The target is acyl-[acyl-carrier-protein]--UDP-N-acetylglucosamine O-acyltransferase from Pseudomonadota.

Target sequence, possibly just one domain (residues written without a prefix): MNVIHRSSIVDQKAILGTNIEIGPFCTVGPGVKIGNGCKLVSHVVLDGDTDIGDRNTFYPFAIIGAEPQDKKYQQ

Starting antibody Fv (heavy chain H: and light chain L:, each numbered sequentially): VH: QVQLQQSGAELVKPGASVKLSCKASGYTFTRYDIHWVKQRPGQGLEWIGEITPKYGVTNYNQIFEGKATLTVDKSSTTAYLQLSSLTSEDSAVYYCARVPPTGVEMDYWGQGTSVTVSS VL: DIVMTQSPSSLTVTAGEKVTMTCKSSQSALHPNTQRNTLTWYQQIPGQPPKLLIYWATTRGSGVPDRFTGSGSGTDFTLTISSVQAEDLAVYYCQNTHNNKFTFGVGTKLELK

In silico complex, binder last:
Amino acid sequence: MNVIHRSSIVDQKAILGTNIEIGPFCTVGPGVKIGNGCKLVSHVVLDGDTDIGDRNTFYPFAIIGAEPQDKKYQQ
Amino acid sequence: QVQLQQSGAELVKPGASVKLSCKASGYTFTRYDIHWVKQRPGQGLEWIGEITPKYGVTNYNQIFEGKATLTVDKSSTTAYLQLSSLTSEDSAVYYCARVPPTGVEMDYWGQGTSVTVSS
Amino acid sequence: DIVMTQSPSSLTVTAGEKVTMTCKSSQSALHPNTQRNTLTWYQQIPGQPPKLLIYWATTRGSGVPDRFTGSGSGTDFTLTISSVQAEDLAVYYCQNTHNNKFTFGVGTKLELK
Repeated sequence: MNVIHRSSIVDQKAILGTNIEIGPFCTVGPGVKIGNGCKLVSHVVLDGDTDIGDRNTFYPFAIIGAEPQDKKYQQ
Repeated sequence: QVQLQQSGAELVKPGASVKLSCKASGYTFTRYDIHWVKQRPGQGLEWIGEITPKYGVTNYNQIFEGKATLTVDKSSTTAYLQLSSLTSEDSAVYYCARVPPTGVEMDYWGQGTSVTVSS
Repeated sequence: DIVMTQSPSSLTVTAGEKVTMTCKSSQSALHPNTQRNTLTWYQQIPGQPPKLLIYWATTRGSGVPDRFTGSGSGTDFTLTISSVQAEDLAVYYCQNTHNNKFTFGVGTKLELK
């Protein structure tokens, strides 16, 4: 169903959909919601009060929700 | 059925480089991580690092940064360990091993490749 | 940085005896997603590559005989061989994972009579 690489840290409070792949060295914070079929390739940080829709892919070193207000989501 | 077949023994001179191979078969190569482990003669096991073949993502033991380089060739289902600037301290048997991405266990090991560095 | 301490460094026993060896981790290494102990045991018969015995502290690897039992939690772990057989002559290594670094103990050598 969901596959979370052992090196990634996903907070218990994070809300994950189904068919999610989380590759190595990712972090998913407690306020994050991730829709179905999303993929974090590696070295992705999702934090803050962040709601991610279905079938999004995040590439290495993307940082969402923890930074100054001028950041934007990757798709 | 799962096999990790390693390349043959190497006799090399100080200062040279060597590239060791680990050919995987009997499973889907991109679904498991490949780890490398060093064992000096009569000594214990030392973790070198890991590579996630699907994305080429590496993670090294810091004492091997600059010494070891891990790569893969997905089309030949082969993992590689390159050792640079060889010294006598690099004389050892080098193992590759498979680890499930969600697990912590090296569940299958190659037979080992002996590297001897001598003048 | 984790230090893995195995004891004793070697054991000499007679076939059929019960053997216990220990592994201590300087820090608890619970896996953040599963909350399971990352402690793994390997057997290395002389001249052979290591072989998986126990993972997640207590789970036997495929084909591992029932005489091998892993136990413990937190920082203190034990491998028990209920009735040692001749083929158990080997070095036994523990391994833990902390901050994405795999660390081995120095090994316990098991010798038979």

Every structure and outcome here is a model's prediction, and none has been checked by measurement.

The first design makes the changes H:V104L, L:N33L and L:F102Y, and our model suggests that they severely hinder recognition of the target. In the starting antibody, H:V104 grazes the target's R6, L:F102 packs against the same arginine, and L:N33 hydrogen-bonds to the backbone of S8. The variant cannot be placed reliably, so there are no new contacts to inspect. A leucine side chain cannot make the asparagine's hydrogen bond, and the other changes add bulk near R6, but any of them could be responsible. The starting antibody remains the current lead.

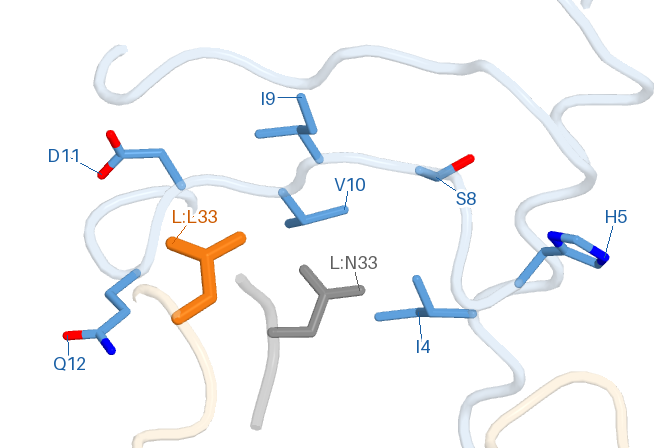
L:N33L near the target's S8, I9 and V10, with the old side chain in gray, the new one in orange and target residues in blue. Each close-up shows one of several predicted models, with close polar atoms joined by dashes; only those that persist from model to model count as bonds in the text.

After H:G103A, L:P32I and L:N100M, the interface is plausibly far less stable. In the current lead, the backbone of H:G103 hydrogen-bonds to R6, L:P32 brushes I9, and L:N100 rests against S7 and F25. The model finds no convincing arrangement for the new complex. Glycine permits backbone shapes that other residues resist, while proline restricts them, so replacing both may reshape the binding loops. That is only an inference, and the methionine could matter as much.

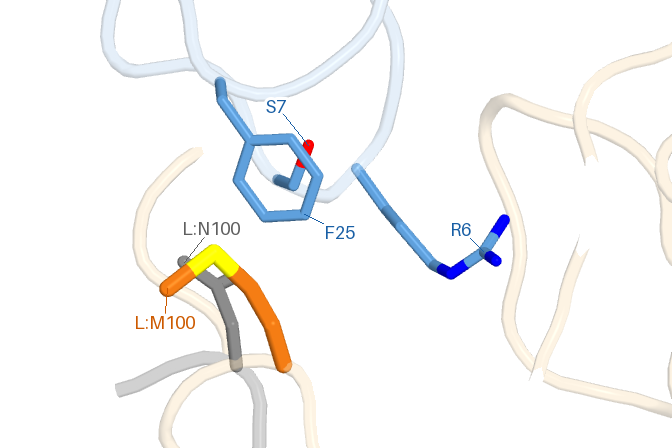
L:N100M beside the target's R6, S7 and F25.

For H:V99Q alone, the predicted call is worse. H:V99 sits in CDR-H3, the third binding loop of the heavy chain, and only just reaches R6. With glutamine there, the binder's position on the target becomes uncertain. So faint a contact hardly explains the loss. The compact, nonpolar valine may instead support the loop in a way that a longer, polar side chain cannot.

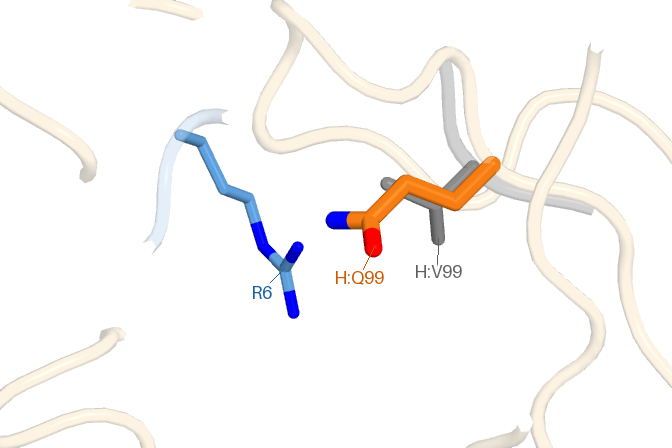
H:V99Q next to the target's R6.

L:N33T gives no real change in predicted binding. In CDR-L1, the asparagine's hydrogen bond to the backbone of S8 gives way to one from threonine to the backbone of V10. Elsewhere, H:G103 loses its backbone hydrogen bond to R6, and L:H31 stops packing against that residue. A small polar side chain seems able to serve this stretch of target backbone in more than one way. With no net gain, the change is set aside.

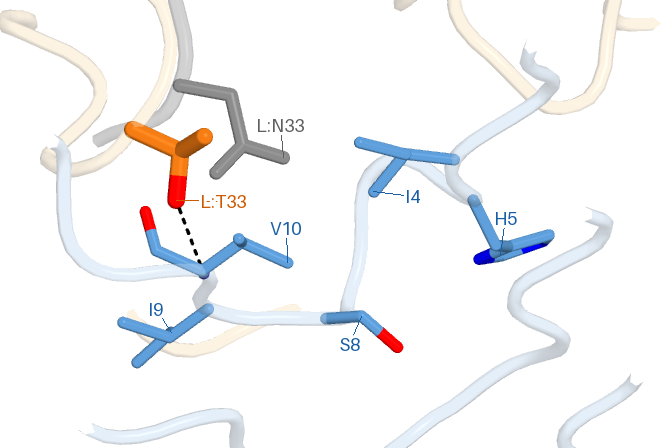
L:N33T alongside the target's S8, I9 and V10.

Following H:Y55M, H:N59V and H:T102R, modelled binding is greatly reduced. In the current lead, H:Y55 of CDR-H2 hydrogen-bonds to E21 and packs against V41, H:N59 lies against F25, and H:T102 skims V3, I4 and R6. No dependable complex emerges for the variant. Methionine lacks tyrosine's ring and hydroxyl, and the new arginine would bring a positive charge close to R6. Both are reasonable suspects, though this design cannot separate them from each other or from H:N59V.

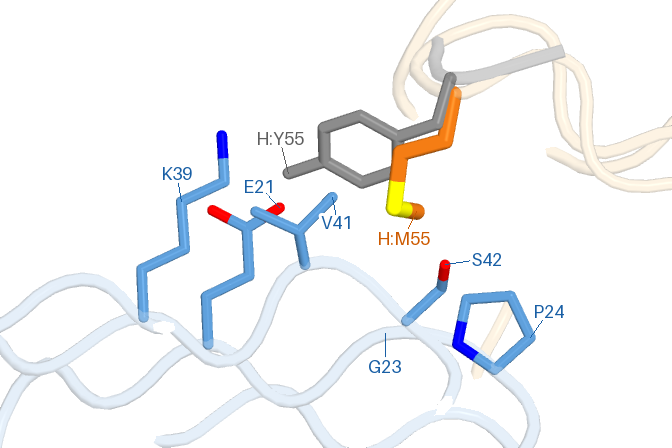
H:Y55M with the target's E21, G23, P24 and V41.

The variant with H:D33E, H:N59V and H:V99Q is expected to lose a great deal of affinity. H:D33, in CDR-H1, hydrogen-bonds to H5 and forms a salt bridge with R6. Glutamate keeps the charge but carries it farther from the backbone, which might spoil that geometry. The design also disturbs the contact of H:N59 with F25, and the model cannot settle on a placement. H:V99Q is already unfavorable alone, so this result says little about the glutamate itself.

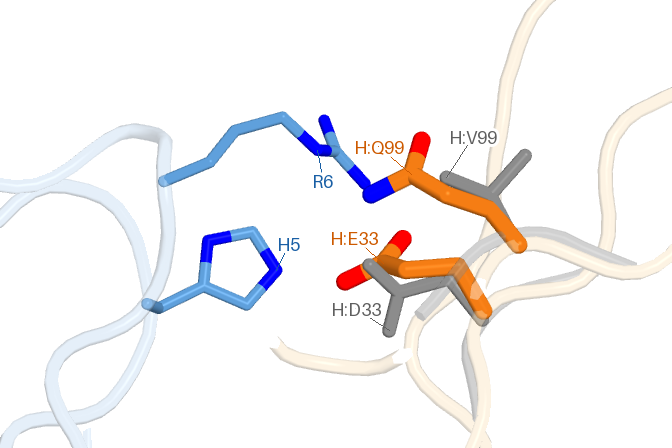
H:D33E and H:V99Q near the target's H5 and R6, with the variant laid onto the earlier design's pose.

Our model suggests that H:D33S, H:Y55S and L:N100K together strongly hinder recognition. The serines remove the charge with which H:D33 pairs with R6 and the ring that H:Y55 lays against V41. The lysine puts a long, positive side chain where L:N100 meets S7 and F25, not far from R6. Each could be costly, but the predicted complex is too uncertain to show which contacts survive.

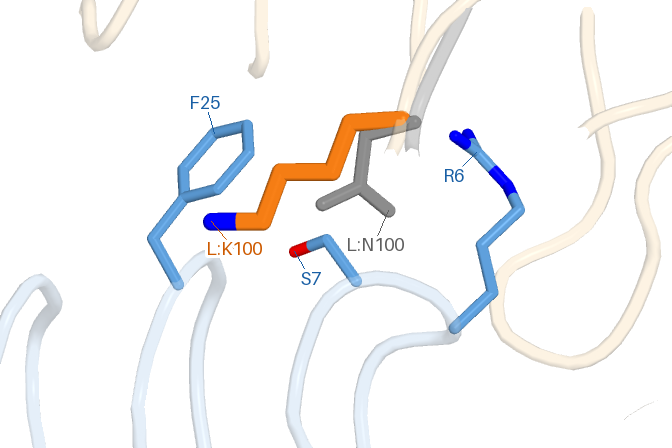
L:N100K near the target's R6, S7 and F25, with the variant laid onto the earlier design's pose.

The interface after L:Q35Y is plausibly about as stable as before. The glutamine, in CDR-L1, has no consistent contact with the target, and the tyrosine only brushes Q12. Around R6, L:N100 gains a hydrogen bond, while H:D33 loses its salt bridge and H:G103 its backbone hydrogen bond. Position L:35 appears to lie at the rim, where a ring fits but earns little. The change is not kept.

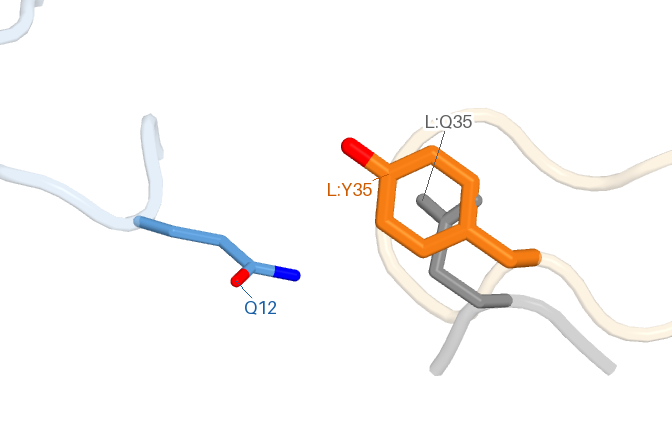
L:Q35Y beside the target's Q12.

For L:P32S, the predicted call is no appreciable difference. The proline's light touch on I9 becomes an equally light touch by serine on Q12. H:G103 again loses its hydrogen bond to R6, and L:H31 its packing there, without evident cost. Proline's rigidity therefore seems dispensable at this spot, at least when its replacement is small. The starting antibody is still the current lead.

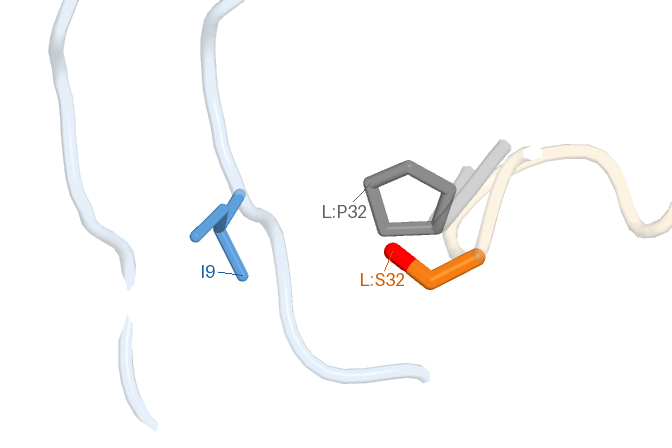
L:P32S next to the target's I9.

L:T97Y gives a much better predicted binder. The threonine, in CDR-L3, makes no lasting contact with the target, whereas the tyrosine packs against R6. On the heavy chain, H:T102 now packs against V3 as well. Aromatic rings suit arginine, since they can lie along its aliphatic stem or its flat, charged guanidinium group. The likely explanation is that tyrosine fills out a pocket already lined by H:D33, H:H35, H:E50 and L:F102. This design becomes the current lead, and L:Y97 is carried forward.

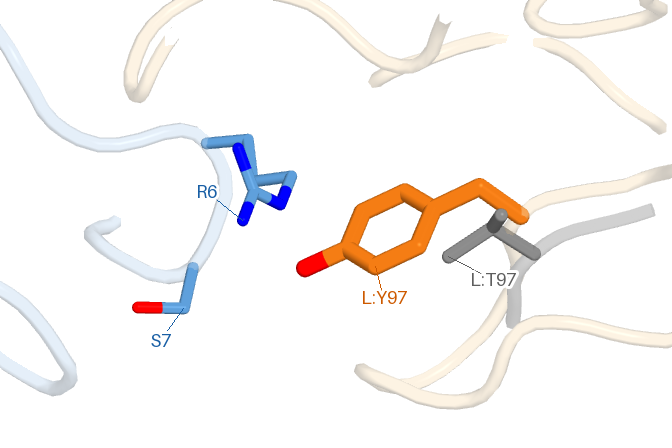
L:T97Y with the target's R6 and S7.

Following H:D33N, computed binding is sharply reduced. Asparagine is nearly the same shape as aspartate and keeps the hydrogen bond to H5, but it is neutral and the salt bridge with R6 disappears. Also lost are the backbone hydrogen bond from H:P100 to R6 and the packing of H:T102 on V3 and L:N100 on S7, while H:T52 gains packing on P24. The negative charge probably helps seat R6 and the loops around it. The bridge also lapses with L:Q35Y at no clear cost, but there the aspartate remains, so the nearby charge may matter more than one exact pairing.

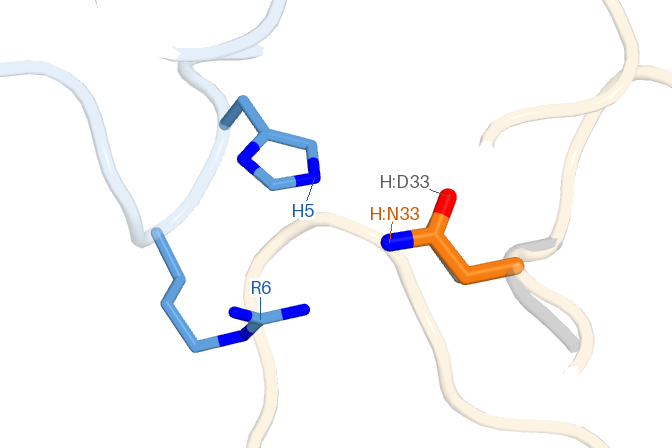
H:D33N facing the target's H5 and R6.

The H:V99P variant is expected to lose much of its affinity. The valine still only grazes R6, yet replacing it leaves the model without a trustworthy complex. Proline is nonpolar too, but it constrains the backbone and lacks an amide hydrogen, and here it would directly precede H:P100 and H:P101. Together with the glutamine result, this points to a role for valine in shaping CDR-H3.

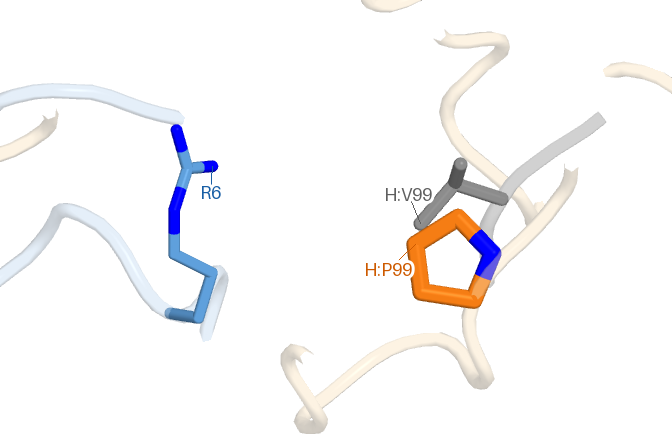
H:V99P close to the target's R6.

Our model suggests that L:F102V hinders recognition of the target. The phenylalanine, in CDR-L3, packs against R6, while the shorter valine makes no steady contact. New packing between H:T52 and P24 does not make up the difference. Being hydrophobic is apparently not enough here, as the side chain also needs the reach to meet the arginine.

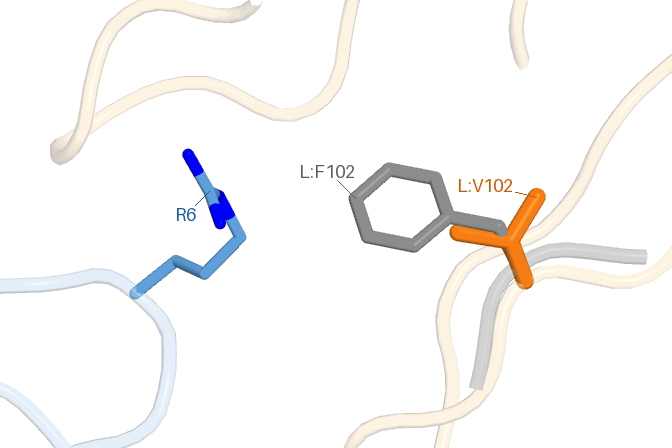
L:F102V beside the target's R6.

After L:Y97G, the interface is plausibly much less stable. Glycine has no side chain to offer R6, so the tyrosine's packing vanishes. With it go the backbone hydrogen bond from H:P100 to R6 and the packing of L:H31 on R6 and H:T102 on V3. A new hydrogen bond from L:N100 to R6 and packing of H:T52 on P24 do not compensate. Both threonine and glycine fall far short of tyrosine, which supports the idea that this position needs a large side chain against R6.

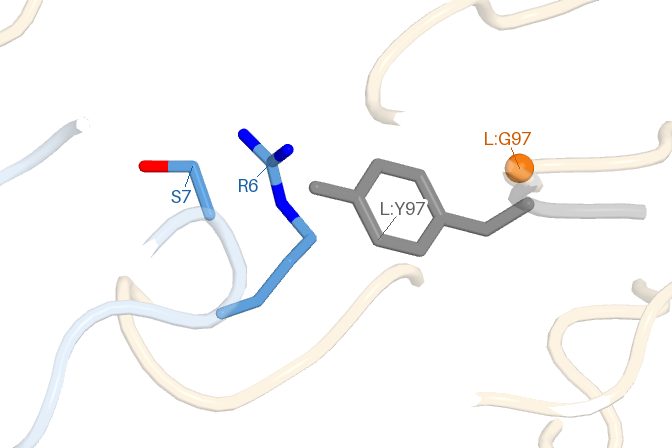
L:Y97G with the target's R6 and S7.

For H:T52S, H:G56D and L:N33T together, the predicted call is better. In the current lead, L:N33 hydrogen-bonds to the backbone of both S8 and V10. Threonine keeps those bonds, packs against V10 and adds a hydrogen bond from its own backbone to Q12. Its hydroxyl and methyl suit a site offering both exposed backbone and a nonpolar side chain. In CDR-H2, H:S52 gives up the threonine's faint contacts with H5 and P24, and position H:56 has no steady contact before or after.

Their neighbors do shift: H:Y55 gains packing on G23 and P24, H:V57 gains packing on H43, and H:K54 is no longer close to the like-charged K39. Meanwhile, L:H31 stops packing against R6. L:N33T alone makes no difference in the starting antibody, and the heavy-chain changes are not isolated, so the credit belongs to the set. All three are carried into the new current lead.

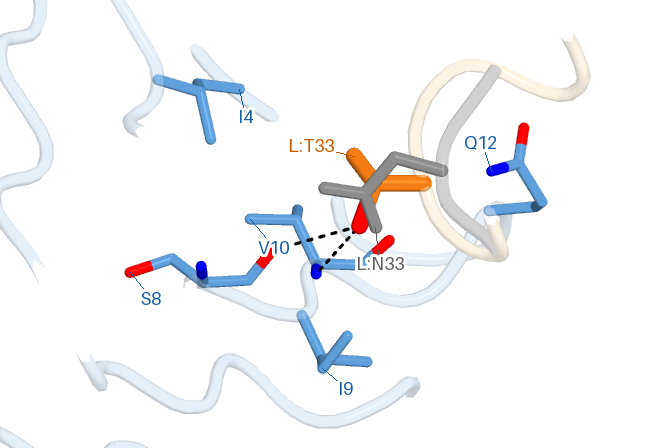
L:N33T along the target's S8, I9, V10 and Q12.

H:V99R, H:T102L and L:F102I give a far worse predicted binder. In the current lead, H:V99 and L:F102 both pack against R6, and H:T102 packs against V3. The variant has no credible placement on the target. An arginine at H:99 could repel R6 as well as disturb the loop, and isoleucine lacks the ring of L:F102. This agrees with the single changes at those positions, but leaves the effect of H:T102L unknown.

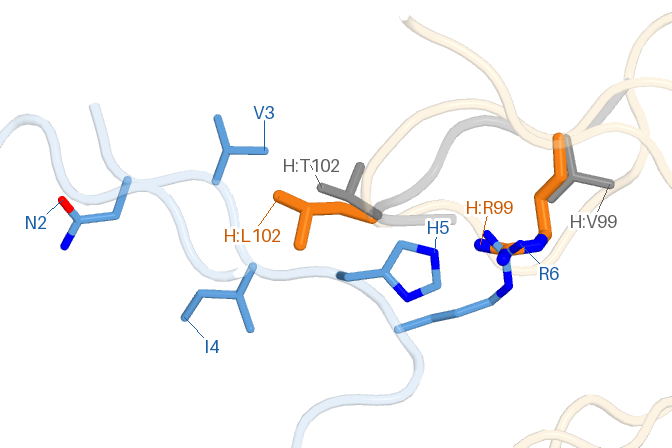
H:T102L and H:V99R near the target's V3, H5 and R6, with the variant laid onto the earlier design's pose.

Following H:P101L, predicted binding is enhanced. Like the proline, the leucine packs against H5 and uses its backbone to hydrogen-bond with R6, including a bond to the target's own backbone. The contacts thus do not explain the gain. Leucine may fit H5 more snugly, or may let CDR-H3 relax. The change is kept.

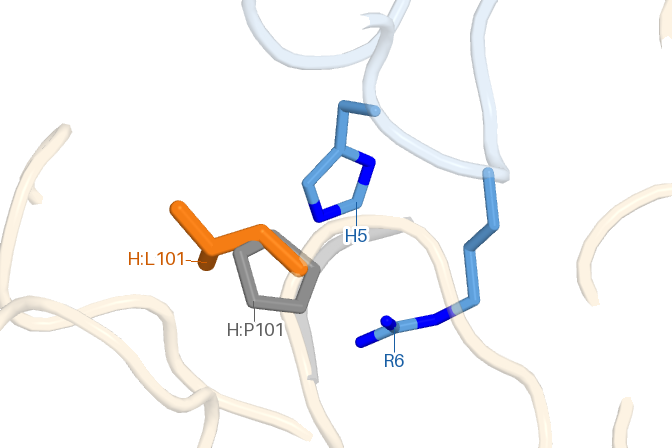
H:P101L against the target's H5 and R6.

This last design is the best overall. It carries H:T52S, H:G56D, H:P101L, L:N33T and L:T97Y, has a confidently modelled interface, and is predicted to bind far better than the starting antibody.

Final sequence: VH: QVQLQQSGAELVKPGASVKLSCKASGYTFTRYDIHWVKQRPGQGLEWIGEISPKYDVTNYNQIFEGKATLTVDKSSTTAYLQLSSLTSEDSAVYYCARVPLTGVEMDYWGQGTSVTVSS VL: DIVMTQSPSSLTVTAGEKVTMTCKSSQSALHPTTQRNTLTWYQQIPGQPPKLLIYWATTRGSGVPDRFTGSGSGTDFTLTISSVQAEDLAVYYCQNYHNNKFTFGVGTKLELK

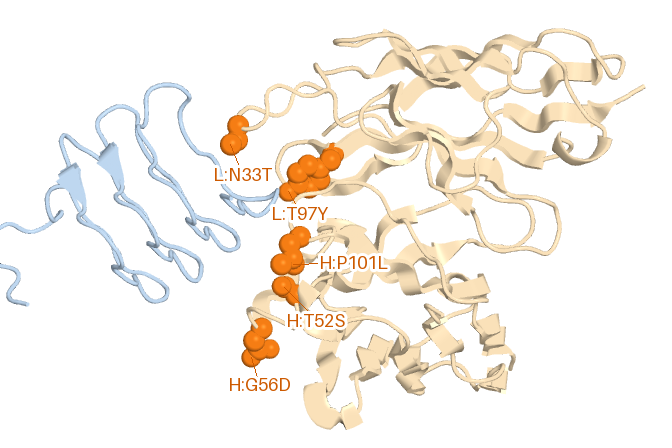
The final complex, with the target in pale blue, the binder in pale orange and the side chains that differ from the start as orange spheres.

Above all, the predictions favor a binder that encloses the target's R6. They call for acidic side chains at H:33 and H:50, hydrogen bonds from H:H35, L:H31 and the CDR-H3 backbone, and aromatic rings at L:97 and L:102. Valine is preferred at H:99, and leucine over proline at H:101, beside H5.

On one flank, the favored design meets the target's S8 to Q12 stretch with CDR-L1, where a small polar residue at L:33 bonds to the backbone. On the other, H:K54 and H:Y55 pair with E21, while H:Y55, H:V57, H:N59 and L:N100 cover the surface around P24, F25 and V41. Those positions are supported by their contacts, without single changes to test them.

The predictions argue against neutralizing H:D33, shrinking either ring beside R6, or replacing H:V99. New positive charges near R6 are also suspect, though they appear only in combination with other changes. The rim positions L:32 and L:35 seem more forgiving, but the changes tried there bring no predicted gain.